Client: What surface of profilin does this minibinder cover?

Target: MIDTGDQDLFVLRRARSNHEIIKVDRGYWQKFVDEYLVGTGAVSQGAIIGRDGNIWAISPGFELKDGEGKQIVANFKDTSNVSETGVTVGGIEYVATKAENGSIYGEKDATGVILVQTTHAVVIGLYGEKQQPGNATAVTEKLAQYLIENGH

Starting binder: PLLDEDVEELVRFIFRKRGLSTEGSIFERVKRAAIKKHREDDLPAEIKLNILYPFIDSAIDEALAQ

Consultant: It covers a hydrophobic stretch including profilin's strand residues F10, L12, I22, V24 and W56 and helical Y28 and W29, bordered by charged D8, R14, R26 and D52. The binder's first and third helices make most of the contacts. All structures and outcomes here are computed rather than measured. Each design is built from, and compared with, the best so far: the incumbent.

Client: What does P1A/P54L/F55Y do to the binder?

Consultant: The model makes it far less likely to bind. In helix 3, binder P54 rests on target W56 and forms a backbone hydrogen bond with target N54. Leucine loses that bond and only grazes W56, which may explain the decline, though the changes aren't separated.

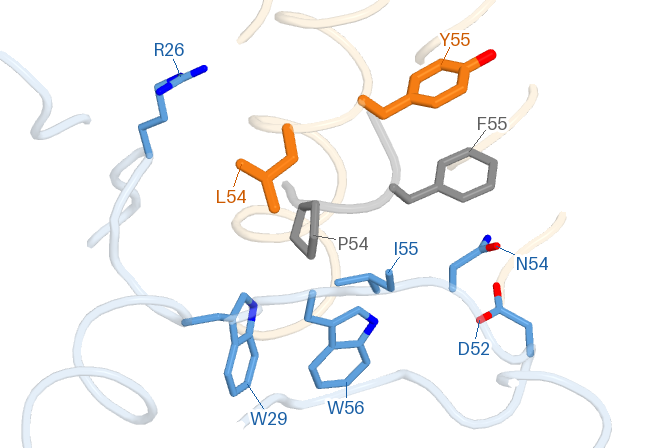
P54L/F55Y, with old side chains gray, new ones orange, and target residues including N54 and W56 blue. The close-ups each come from a single predicted structure, whose polar contacts are dashed; the text counts only contacts that most of the models share.

Client: And L10W/K17Y/L49F/N50F?

Consultant: Predicted binding is far less likely, and no reliable pose emerges. Binder L10 and L49 already meet target F10, so larger rings may crowd it. The changes also remove the charge pairing binder K17 with target D8.

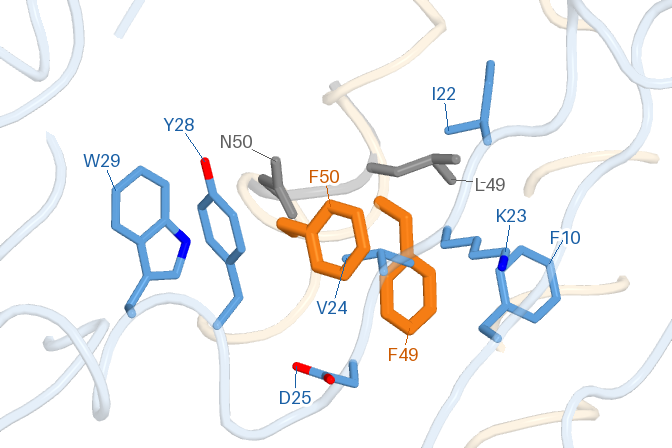
N50F/L49F overlaid on the incumbent's pose, near target F10, V24 and W29.

Client: How about L2W/L10Y/I47S/N50M?

Consultant: It is much less likely to bind, by the model, which cannot place it confidently. In the incumbent, I47 lies against target G151 and H152, and N50 against target Y28, W29 and H152. Altering both may disrupt that patch.

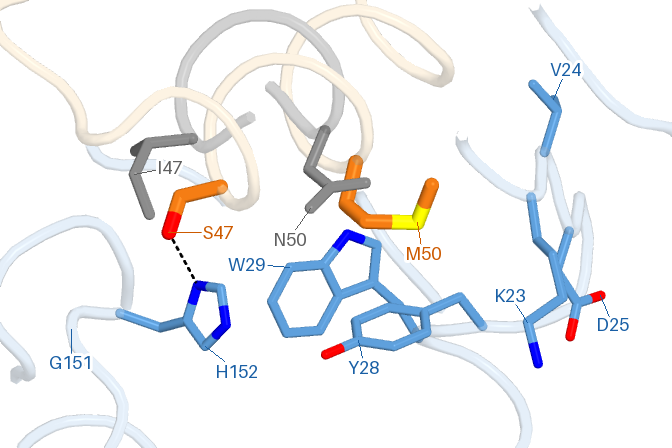
N50M/I47S beside target Y28, W29, G151 and H152.

Client: What follows from L3S/F13L/N50P?

Consultant: The modelled chance of binding drops sharply. Leucine at binder position 13 keeps target F10 but loses D8 and L9. Proline, lacking a backbone NH, gives up position 50's hydrogen bond to target W29. The pose shifts, and binder I47 bonds to W29 instead.

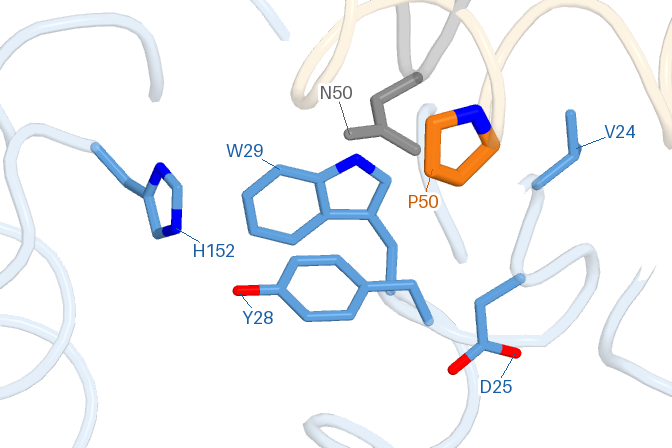
N50P near target Y28, W29 and H152.

Client: And D6Q/F13L/K37R/N50M?

Consultant: The model rates binding far less likely, with no dependable pose. Glutamine removes the charge that pairs binder D6 with target R14, one possible cause among these changes.

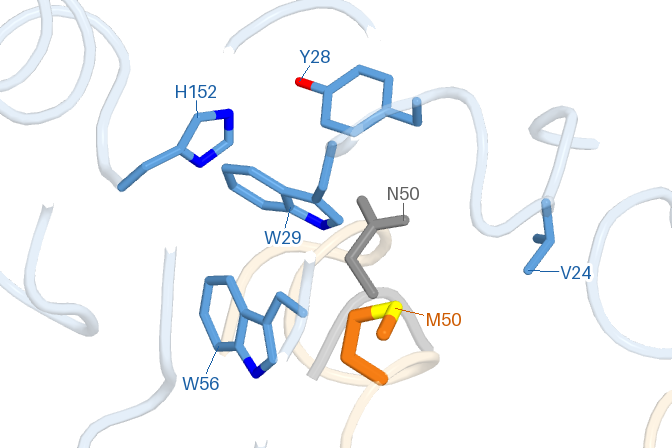
N50M among target V24, Y28, W29 and H152.

Client: What about L3M/E9N/L43G/I51P?

Consultant: This design is predicted to be far less likely to bind. The incumbent's L43 and I51 touch target H120, with I51 also meeting W56. Glycine removes a side chain and proline may distort helix 3, but the new placement is uncertain.

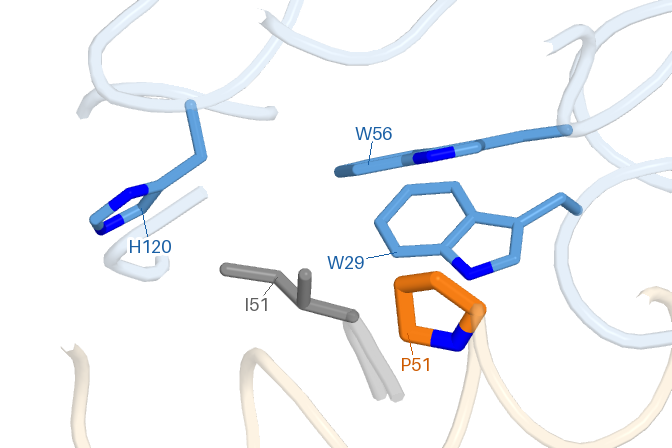
I51P near target W29, W56 and H120.

Client: How does A45S/Y53R/P54D/S58L fare?

Consultant: Binding looks much less likely to the model, and the pose is unresolved. Binder Y53 lies along target V24, D25 and R26, so arginine might be repelled by R26. Aspartate would bring a charge against target W56.

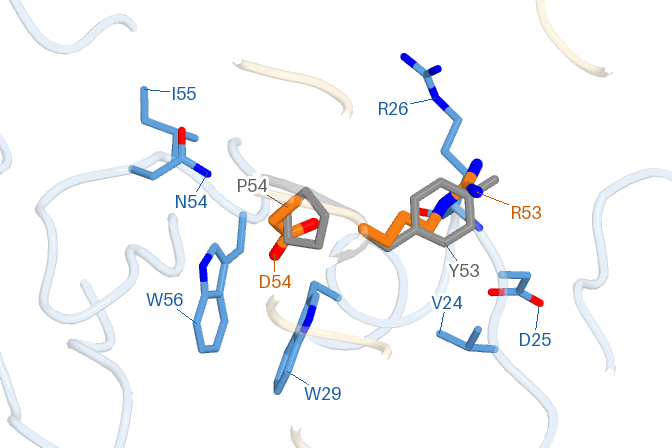
Y53R/P54D overlaid on the incumbent's pose, near target V24, R26 and W56.

Client: And R18W/I47Q/P54I?

Consultant: It too is far less likely to bind, by prediction, and lacks a trustworthy pose. Removing binder R18's charge near target R26 sounds helpful, but disturbing the incumbent's I47 and P54 contacts may outweigh any benefit.

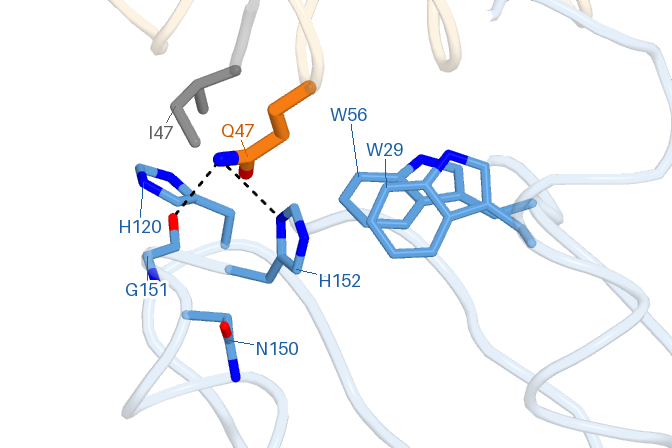
I47Q near target W29, G151 and H152.

Client: What does D6E/E9L/L10M/D57E do?

Consultant: It is more likely to bind, by the model, and becomes the incumbent. Binder E6 keeps the salt bridge to target R14, and leucine at 9 still touches target F10. Binder M10 reaches target V24 as well as F10, while E57 adds packing to its salt bridge with target R26. Longer side chains may help, though no change is isolated. Binder K17 trades its salt bridge with target D8 for a hydrogen bond to target Q7's backbone.

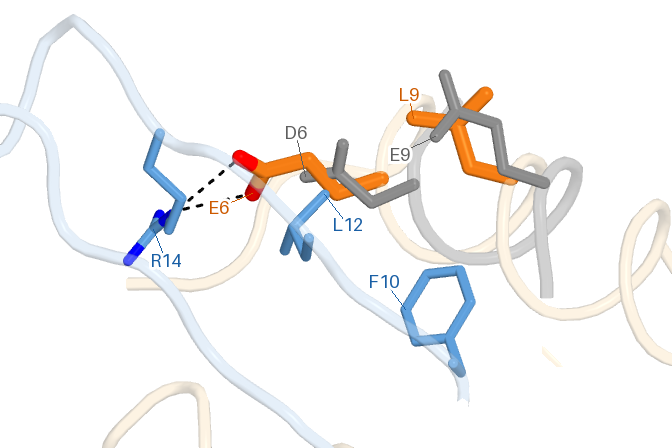
D6E/E9L beside target F10, L12 and R14.

Client: From there, P1A/M10N/P54N?

Consultant: The prediction is that binding becomes far less likely, with no settled pose. Polar asparagines replace side chains resting on target F10, V24, W29 and W56, plausibly a poor match for that nonpolar surface.

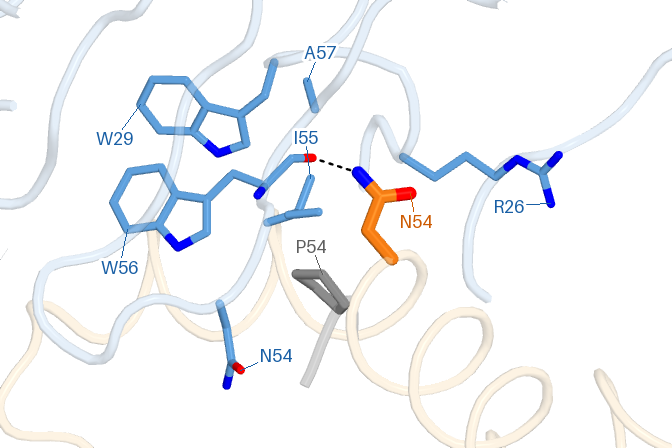
P54N near target W29, N54 and W56.

Client: And M10V/N50I/E57Q?

Consultant: The model finds it much less likely to bind and cannot position it reliably. Valine may fall short of target V24, branched isoleucine may fit poorly beside target W29, and glutamine cannot keep the salt bridge to target R26.

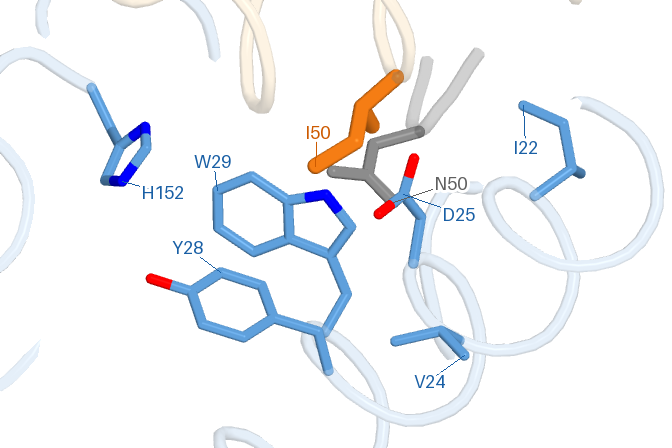
N50I beside target V24, Y28 and W29.

Client: What about L3M/E6I/L9Q?

Consultant: Its computed likelihood of binding falls steeply. Isoleucine still touches target L12 but loses the salt bridge to R14, and binder P1's backbone bond to R14 goes too. Glutamine only skims target F10. Together these suggest a loosened first helix.

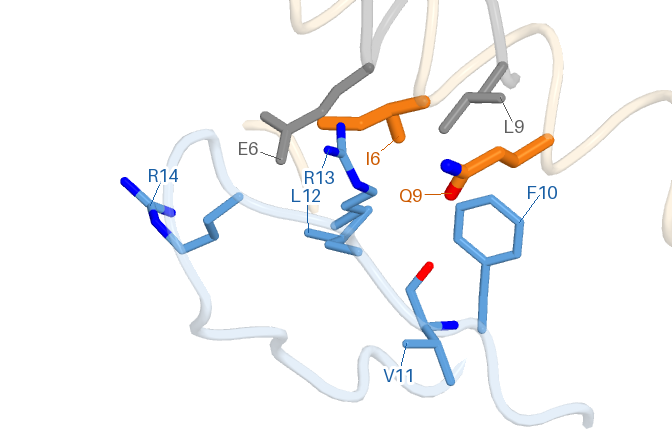
E6I/L9Q near target F10, L12 and R14.

Client: How does E6D/M10L/N50Q compare?

Consultant: It is far less likely to bind, according to the model. Glutamine keeps the backbone bond to target W29 and adds a hydrogen bond to target H152. However, binder L10 misses target V24, and D6 lacks the salt bridge to target R14. Aspartate makes that bridge in the starting binder, so length alone cannot explain its loss.

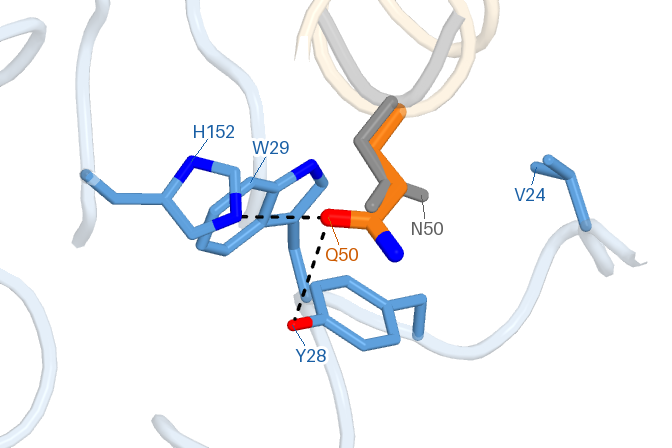
N50Q among target V24, Y28, W29 and H152.

Client: And E6K/L9F/F13W/I47Q?

Consultant: Modelled binding is much less likely, and the pose is uncertain. Lysine would face positively charged target R14, and the larger rings may crowd target F10.

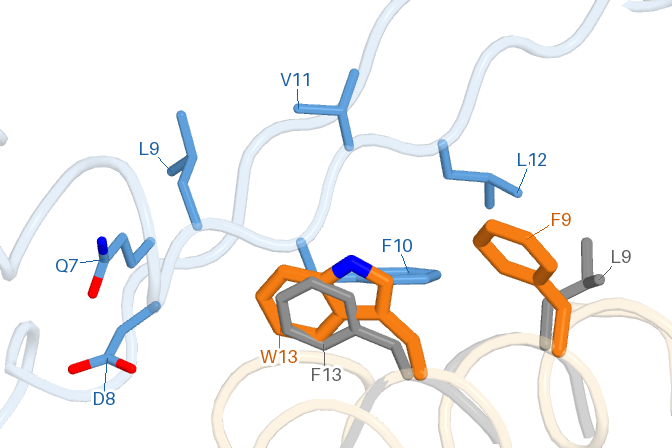
F13W/L9F overlaid on the incumbent's pose, near target D8, L9 and F10.

Client: What does L9E/K17R/A45P do?

Consultant: The model judges it more likely to bind, making it the incumbent. Binder R17 restores a salt bridge to target D8, despite approaching positive target R26. Proline at 45 settles against target R14, which alanine only brushes, and binder E6 gains packing there too. Glutamate at 9 still meets target F10. The changes share the credit.

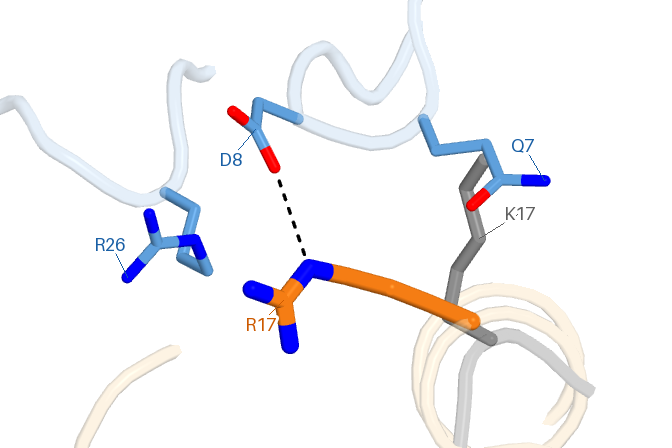
K17R near target Q7, D8 and R26.

Client: And E6D/L49F/E57K?

Consultant: By the model, binding becomes far less likely. Phenylalanine adds contact with target L12, but aspartate loses the salt bridge to target R14, and binder M10 leaves target V24; these losses may be responsible. Lysine finds no lasting partner, though the incumbent's E57 only grazes target R26 anyway.

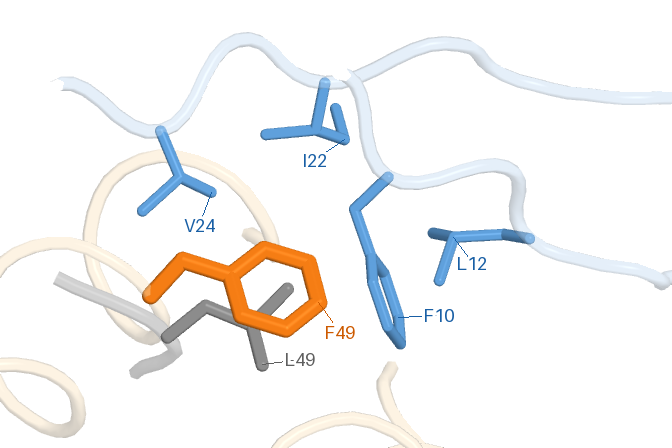
L49F among target F10, L12, I22 and V24.

Client: Which design is best overall?

Consultant: The predictions favor D6E/L10M/K17R/A45P/D57E, with position 9 back to glutamate and a confidently modelled interface.

Its sequence: PLLDEEVEEMVRFIFRRRGLSTEGSIFERVKRAAIKKHREDDLPPEIKLNILYPFIESAIDEALAQ

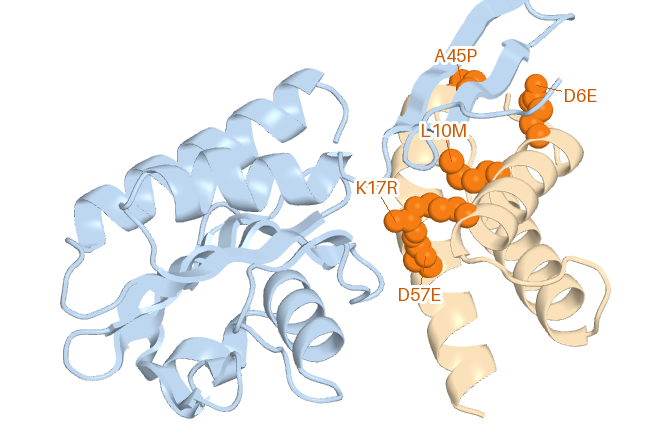
The whole complex, with profilin pale blue, the binder pale orange, and side chains differing from the start as orange spheres.

Client: So what does profilin want from a binder?

Consultant: On helix 1, the predictions favor complementary charges flanking hydrophobic residues: glutamate at 6 for target R14, arginine at 17 for target D8, and methionine at 10 and phenylalanine at 13 over target F10. Position 9 accepts glutamate or leucine.

On helix 3, they favor proline at 45 against target R14, and keeping binder I47, L49, I51, Y53 and P54 over the surface around target V24, W29, W56 and H152. Compact asparagine at 50 stays, with its backbone bond to target W29.

They disfavor losing the salt bridge to target R14, adding bulky rings around target F10, and replacing binder N50 or P54. Those changes always come with others, so their individual costs remain uncertain.